Biochemist: What is the target, and where does the binder sit?

Structural biologist: It is Campylobacter methylated-DNA--protein-cysteine methyltransferase, a DNA repair protein. A 79-residue helical minibinder covers a largely hydrophobic patch with charged edges. All structures and binding changes here are computed, and none is confirmed by measurement.

Biochemist: The target sequence is: METVYLKMPFCILEIKGDEMGICEINFVKEYRKSEFKNQNLKLCLSELEEYFKGNLKEFKTKIYIKGTKFQQDVYKALLEIPYGQICSYKDIATKIGKVKACRAVGSANAKNSIPIIIPCHRVVGKNGFGGYSGGDGTNGLEIKRFLLSLEGVDVSKFK

The binder starts as: SLEEKVKELEKKVEEIDEENKEAKLMLQTALAIVKKGAVEMSKKLLKMFKKLAKEADDYLRKFYEGMIELYKQAIKERQ

Take p.Met26Phe + p.Lys44Glu. Binder Met26 rests on target Pro9, while Lys44 touches target Phe10 and salt-bridges Glu142. Could these edits cost some grip?

Structural biologist: No, the predicted grip stays about the same. Phe26 keeps target Pro9. Glu44 loses the bridge, but added contacts elsewhere with target Lys7 and Phe10 may compensate. The starting design remains the current lead, the base for each variant until one beats it.

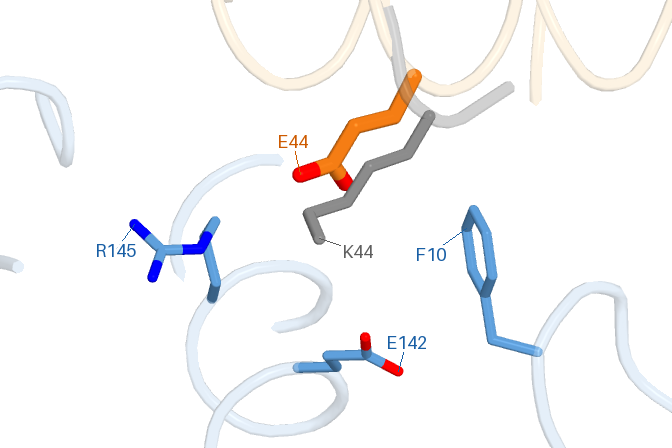
Edit p.Lys44Glu, with the old side chain gray, the new one orange, and target Phe10, Glu142 and Arg145 blue. In every panel, a dashed line is a polar contact in that particular model; the text follows the consensus of the predictions, so the two can differ.

Biochemist: Suppose someone swaps in p.Ile33Val + p.Leu45Tyr. Binder Ile33 nestles against target Phe146, Ser149 and Leu150, and Leu45 against target Phe10. An upgrade?

Structural biologist: No, a predicted downgrade. Tyr45 reaches target Pro9 and Phe10, but Val33 only grazes target Phe146 and Leu150. The shorter valine probably underfills that hydrophobic surface.

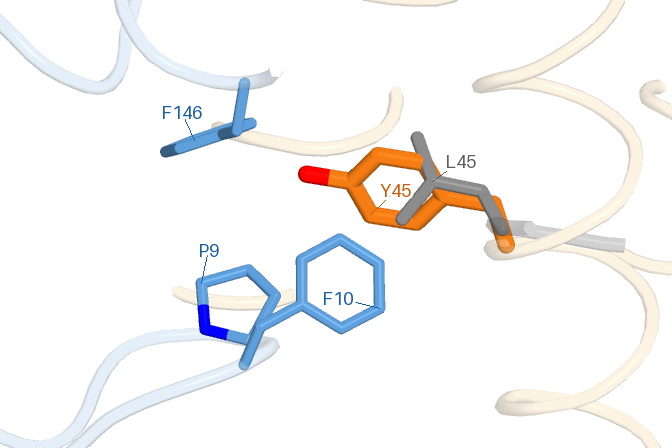
Edit p.Leu45Tyr beside target Pro9, Phe10 and Phe146.

Biochemist: Binder Leu25 contacts target Met8, Glu49 and Lys53. Thr29 contacts target Pro9, Phe146 and Phe52, hydrogen-bonding to the last one's backbone, and Glu40 skims target Arg145. Does p.Leu25Asn + p.Thr29Trp + p.Glu40Asp strengthen or weaken the complex?

Structural biologist: It weakens the modelled complex greatly, leaving no reliable placement. Asparagine may sacrifice hydrophobic packing, and tryptophan may crowd a snug position.

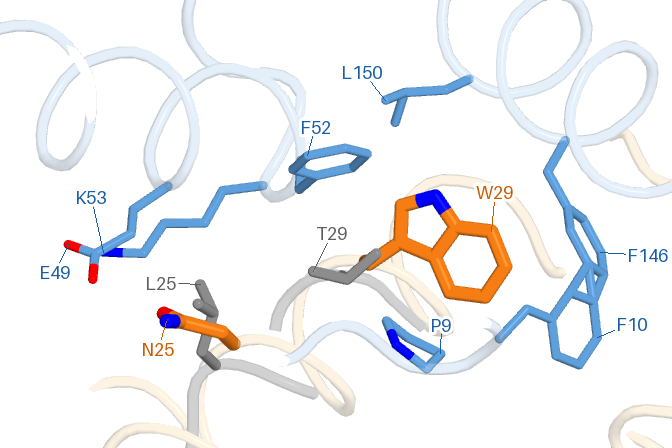
Edits p.Thr29Trp + p.Leu25Asn near target Pro9, Glu49, Phe52 and Phe146.

Biochemist: Binder Glu22 brushes target Lys7 and Tyr31, Met26 meets target Pro9, and Lys36 lies against target Leu150 and Gly152. Which direction does binding move with p.Glu22Lys + p.Met26Arg + p.Lys36Thr?

Structural biologist: Steeply downward in the prediction, without a trustworthy pose. The new positive charges might be repelled by target Lys7.

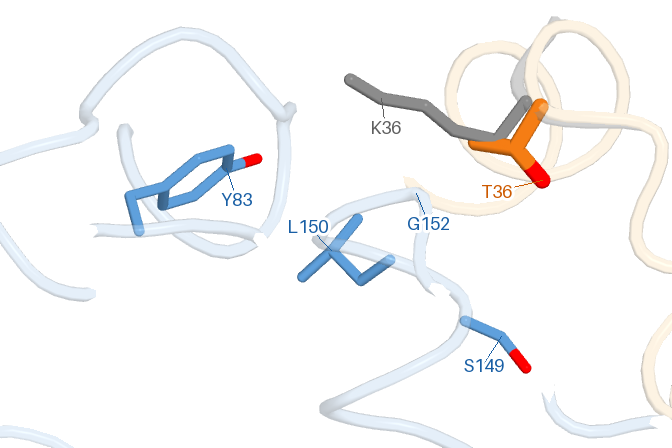
Edit p.Lys36Thr, overlaid on the earlier pose, near target Leu150 and Gly152.

Biochemist: Binder Ala32 lightly touches target Phe52, Lys53, Gly54 and Leu150. With Glu22 by target Lys7 and Lys36 on target Leu150, could p.Glu22Tyr + p.Ala32Gly + p.Lys36Glu cost some grip?

Structural biologist: Yes, the predicted grip loosens sharply, and the docking is uncertain. Glycine may destabilize the binder's second helix, though any of the edits could contribute.

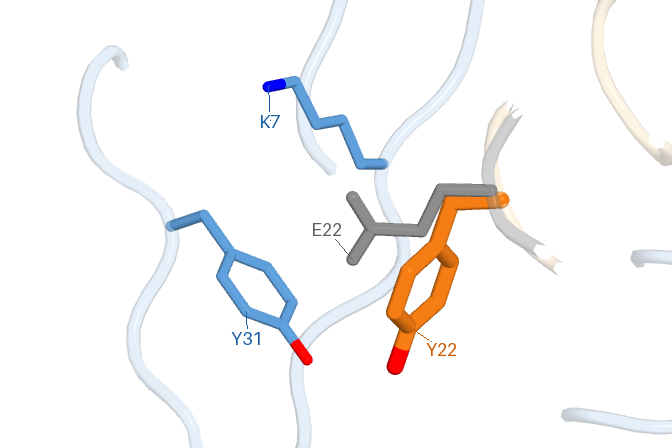
Edit p.Glu22Tyr, overlaid on the earlier pose, near target Lys7 and Tyr31.

Biochemist: Suppose we choose p.Ile33Glu + p.Lys36Arg + p.Leu45Glu, where the old residues cover target Phe146, Leu150 and Phe10 respectively. Is that an upgrade?

Structural biologist: No, a large computed downgrade, with no convincing arrangement. Burying carboxylates against these nonpolar groups would strip away their water without supplying a partner, a plausible cause.

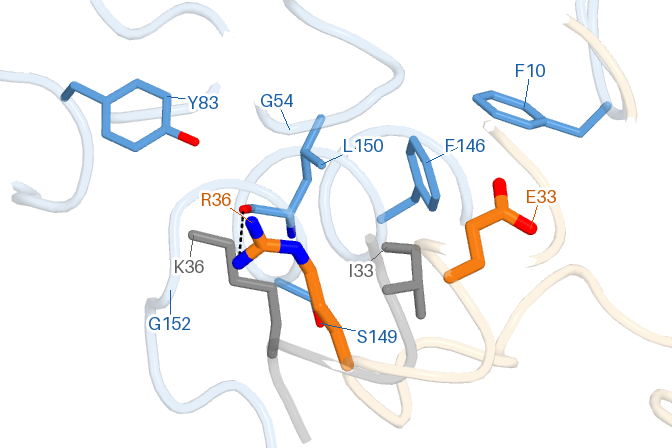
Edits p.Lys36Arg + p.Ile33Glu near target Phe146, Ser149 and Leu150.

Biochemist: Binder Ala32 and Ile33 both border target Leu150, the alanine only lightly. Does p.Ala32Trp + p.Ile33Val strengthen or weaken the complex?

Structural biologist: It is predicted to weaken it severely, and no dependable contacts emerge. Tryptophan may not fit where alanine sits, compounding any packing lost with valine.

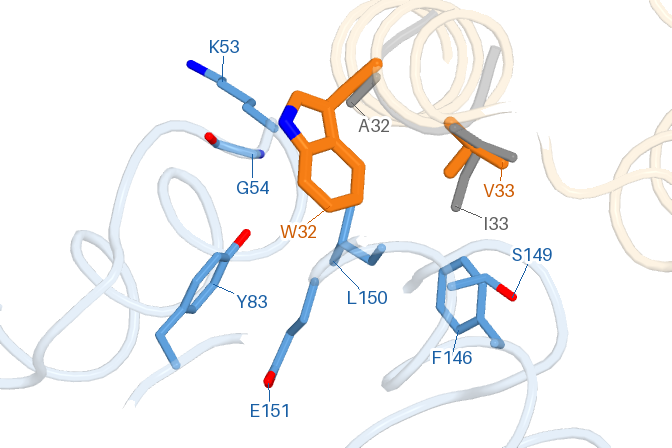
Edits p.Ala32Trp + p.Ile33Val, overlaid on the earlier pose, near target Lys53, Phe146 and Leu150.

Biochemist: Binder Leu25 touches target Met8, Glu49 and Lys53, Gln28 shares that lysine, and Glu40 grazes target Arg145. Which way does binding move with p.Leu25Phe + p.Gln28Asp + p.Glu40Gly?

Structural biologist: Downward, as modelled. Asp28 gains a salt bridge to target Lys53, but Phe25 trades target Met8 and Lys53 for Leu6 and Phe52. Binder Thr29 loses its hydrogen bond and its contact with target Phe146. The larger ring may shift the helix, outweighing the new charge pair.

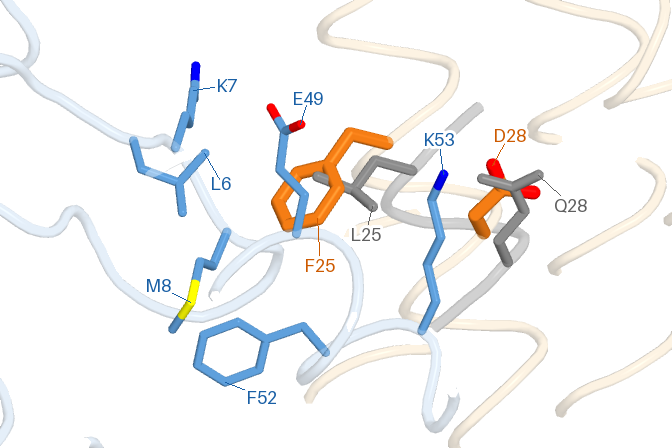
Edits p.Leu25Phe + p.Gln28Asp near target Leu6, Met8, Phe52 and Lys53.

Biochemist: Could p.Glu22Trp + p.Ala32Tyr + p.Lys36Tyr cost some grip? The old residues respectively brush target Lys7, skim Gly54 and lean on Leu150.

Structural biologist: Yes, the expected grip is far looser, with no settled pose. Crowding at binder position 32 is plausible, but it is not separated from the other aromatic edits.

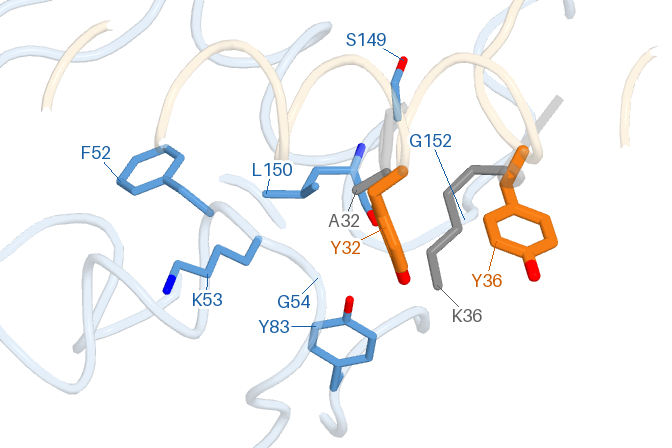
Edits p.Ala32Tyr + p.Lys36Tyr, overlaid on the earlier pose, near target Gly54, Tyr83 and Leu150.

Biochemist: Binder Met26 sits on target Pro9, and Met41 spans target Phe10, Arg145, Phe146 and Ser149. Would p.Met26Trp + p.Met41Asp be an upgrade?

Structural biologist: No, a predicted downgrade. Trp26 touches target Pro9 and Phe146, but Asp41 retains only target Arg145. Losing methionine's reach across both phenylalanines is the likelier cause.

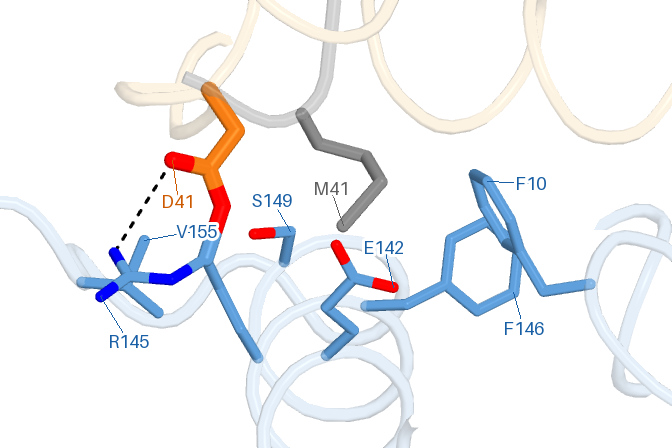
Edit p.Met41Asp near target Phe10, Arg145, Phe146 and Ser149.

Biochemist: Does p.Leu9Phe + p.Lys21His + p.Glu65Leu strengthen or weaken the complex? Binder Lys21 just reaches target Glu49, while Leu9 and Glu65 make no lasting target contact.

Structural biologist: It greatly strengthens the predicted complex, and this variant becomes the current lead. His21 hydrogen-bonds to target Glu49, and binder Glu22 salt-bridges target Lys7. Phe9 and Leu65 stay off the interface, where they might stabilize the helical bundle, so histidine cannot take sole credit.

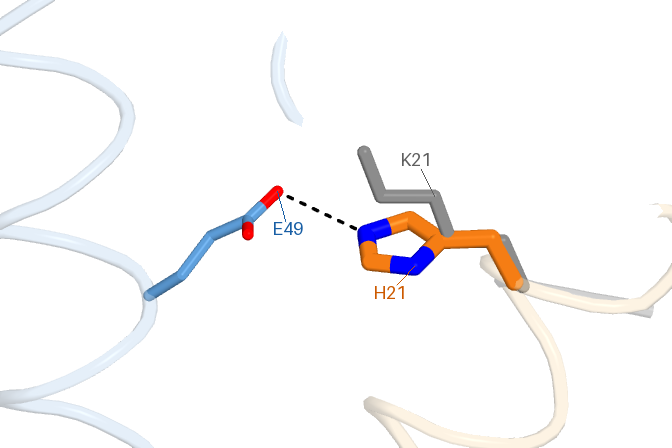
Edit p.Lys21His beside target Glu49.

Biochemist: Binder Ala38, in a loop, grazes target Ser149. Lys44 meets target Phe10 and Glu142, and Tyr71 has no regular target partner. Where does binding move with p.Ala38Ser + p.Lys44Glu + p.Tyr71Phe?

Structural biologist: Upward in the prediction, so all three carry forward. Ser38 brushes target Ser149 and Val155. Glu44 salt-bridges target Arg145 but sits near the negative Glu142. Those effects may partly cancel, which fits the earlier neutral variant containing Glu44 and leaves the source of the gain uncertain.

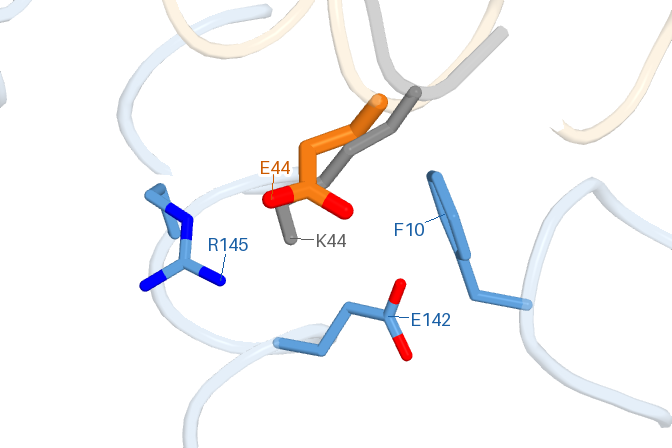
Edit p.Lys44Glu near target Phe10, Glu142 and Arg145.

Biochemist: Binder Ile33 still meets target Phe146, Ser149 and Leu150, while Glu40 now lacks a steady contact. Could p.Ile33Phe + p.Glu40Thr cost some grip?

Structural biologist: Yes, the modelled grip loosens greatly. Phe33 keeps the same neighbors and Thr40 skims target Arg145, but binder Met26 loses target Pro9, Met41 loses target Ser149, and Glu44's bridge breaks. The ring may wedge the surfaces apart.

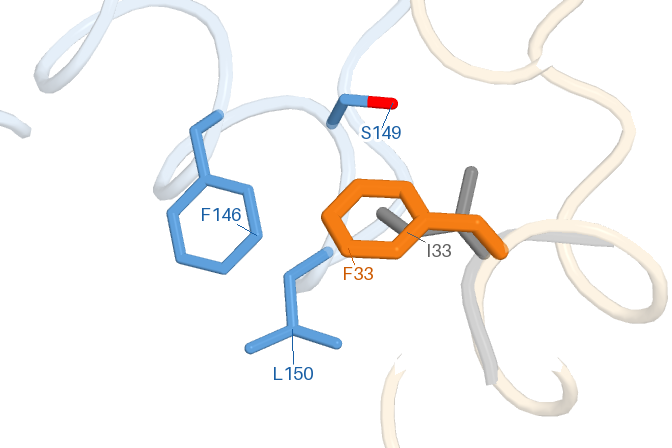
Edit p.Ile33Phe beside target Phe146, Ser149 and Leu150.

Biochemist: Suppose someone swaps in p.Glu22Pro + p.Ile33Val, altering a light touch on target Lys7 and that same packing around Phe146. An upgrade?

Structural biologist: No, a computed downgrade. Pro22 has no persistent target contact, and Val33 scarcely reaches target Phe146. Valine again seems too short, and proline may disturb the helix.

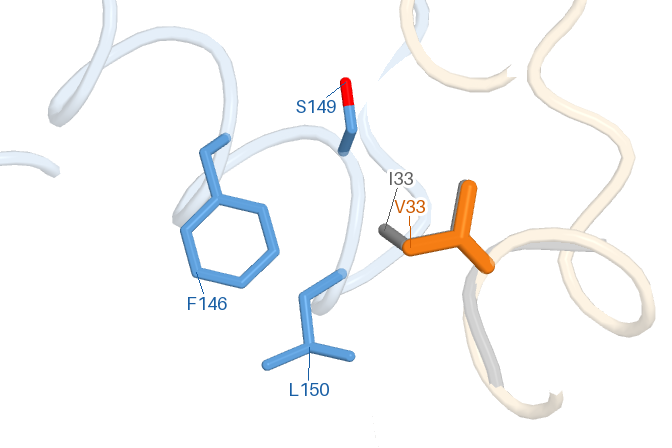
Edit p.Ile33Val beside target Phe146, Ser149 and Leu150.

Biochemist: Binder Leu25 covers target Met8, Lys36 covers target Leu150, and Met41 covers target Phe10 and Phe146. Does p.Leu25Ser + p.Lys36Met + p.Met41His strengthen or weaken the complex?

Structural biologist: It weakens the predicted complex drastically, leaving the placement unresolved. Making both positions 25 and 41 more polar probably removes too much hydrophobic packing.

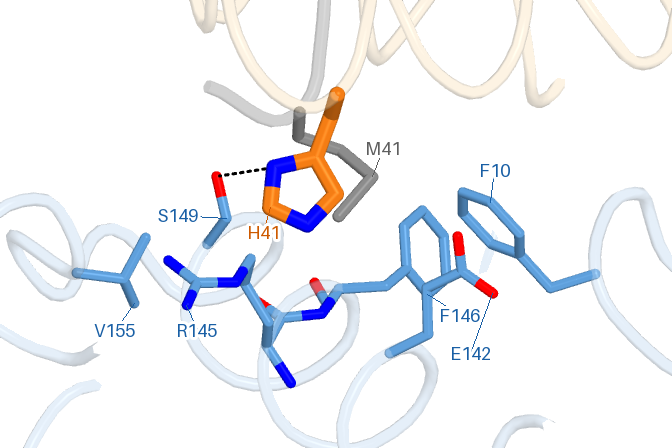
Edit p.Met41His near target Phe10, Arg145 and Phe146.

Biochemist: Binder Thr29 hydrogen-bonds to the backbone of target Phe52 and, like Ile33, touches target Phe146. Which direction does binding move with p.Thr29Phe + p.Ile33Trp?

Structural biologist: Far downward, by prediction. Phe29 spreads across target Leu6, Met8, Pro9, Glu49, Phe52 and Lys53 but lacks the bonding hydroxyl, and Trp33 misses target Leu150. Binder His21 loses its hydrogen bond, and Leu25 leaves target Met8 and Lys53. The added bulk apparently displaces its neighbors.

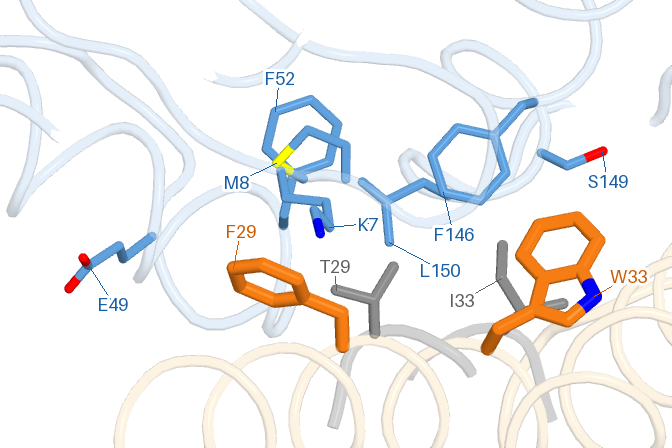
Edits p.Thr29Phe + p.Ile33Trp near target Met8, Phe52 and Phe146.

Biochemist: Binder Glu22 brushes target Lys7, and Met26 rests on target Pro9. Could p.Glu22Trp + p.Met26Leu cost some grip?

Structural biologist: Yes, the computed grip loosens severely, with no reliable contacts to explain why. Losing the negative charge near target Lys7 may contribute.

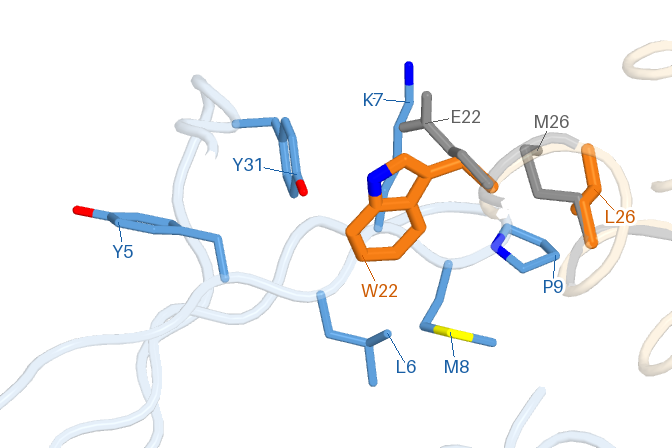
Edits p.Glu22Trp + p.Met26Leu, overlaid on the earlier pose, near target Lys7, Pro9 and Tyr31.

Biochemist: Suppose we take p.Met26Trp + p.Leu27Thr. Binder Met26 contacts target Pro9, and Leu27 has no consistent target partner. Would that be an upgrade?

Structural biologist: Yes, a predicted upgrade, and it becomes the current lead. Trp26 lies along target Lys7, Met8 and Pro9 and hydrogen-bonds to the Lys7 backbone, while Thr27 stays off the interface. The broad indole and its NH probably outweigh losses elsewhere, including binder Glu44's bridge. Earlier, Asp41 may have masked this benefit, though no variant isolates tryptophan.

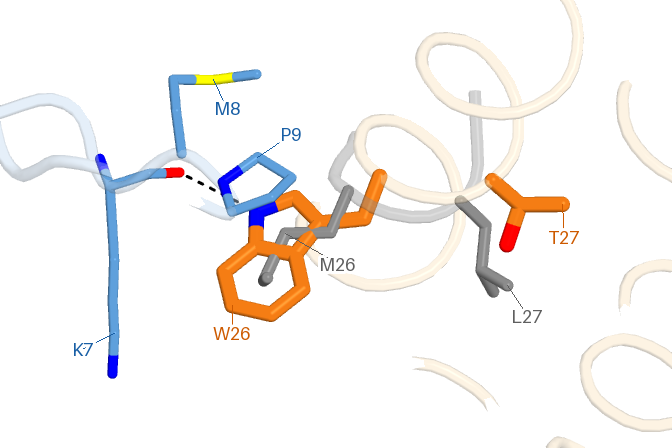
Edits p.Met26Trp + p.Leu27Thr with target Lys7, Met8 and Pro9.

Biochemist: Binder Leu25 holds target Met8, Glu49 and Lys53, Met41 spans target Phe10 and Phe146, and Glu44 now just grazes target Phe10. Does p.Leu25Gln + p.Met41Trp + p.Glu44Val strengthen or weaken the complex?

Structural biologist: It weakens it greatly in the prediction, with no credible pose. Glutamine may be too polar, and tryptophan too rigid and bulky to replace methionine.

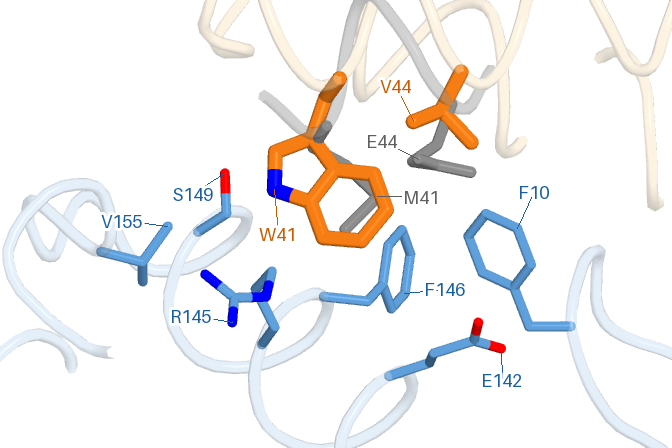
Edits p.Met41Trp + p.Glu44Val near target Phe10, Arg145 and Phe146.

Biochemist: Which design is best overall?

Structural biologist: The one carrying p.Leu9Phe + p.Lys21His + p.Met26Trp + p.Leu27Thr + p.Ala38Ser + p.Lys44Glu + p.Glu65Leu + p.Tyr71Phe. It is predicted to bind far better than the start, with a confidently modelled interface.

Its sequence is: SLEEKVKEFEKKVEEIDEENHEAKLWTQTALAIVKKGSVEMSKELLKMFKKLAKEADDYLRKFYLGMIELFKQAIKERQ

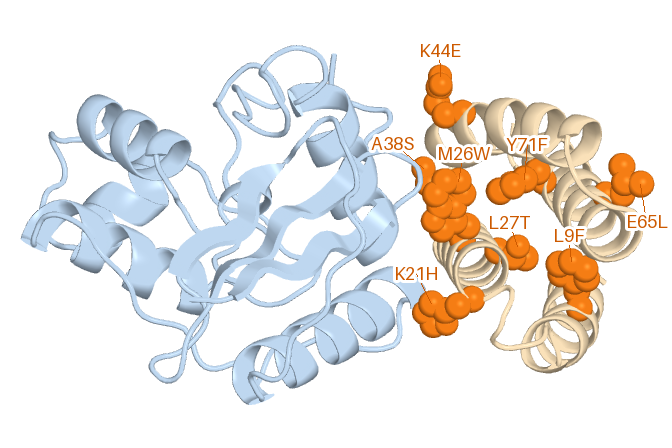
The final complex, with the target pale blue, the binder pale orange and side chains differing from the start as orange spheres.

Biochemist: So what does this target want from a binder?

Structural biologist: The predictions favor a closely fitted hydrophobic center on the binder's second and third helices: Leu25 on target Met8, Ile33 on target Phe146 and Leu150, flexible Met41 across target Phe10 and Phe146, and Leu45 and Met48 on target Phe10.

They also favor well-placed hydrogen bonds: small Thr29 to the target Phe52 backbone, aromatic Trp26 to the target Lys7 backbone, His21 to target Glu49 and, in the final model, Ser38 to target Ser149.

They disfavor variants with polar or charged replacements at binder positions 25, 33, 41 or 45, large rings at 29, 32 or 33, a shorter residue at 33, or replacements for Glu22 or Lys36. Since the edits always come in groups, each single-position preference remains an inference.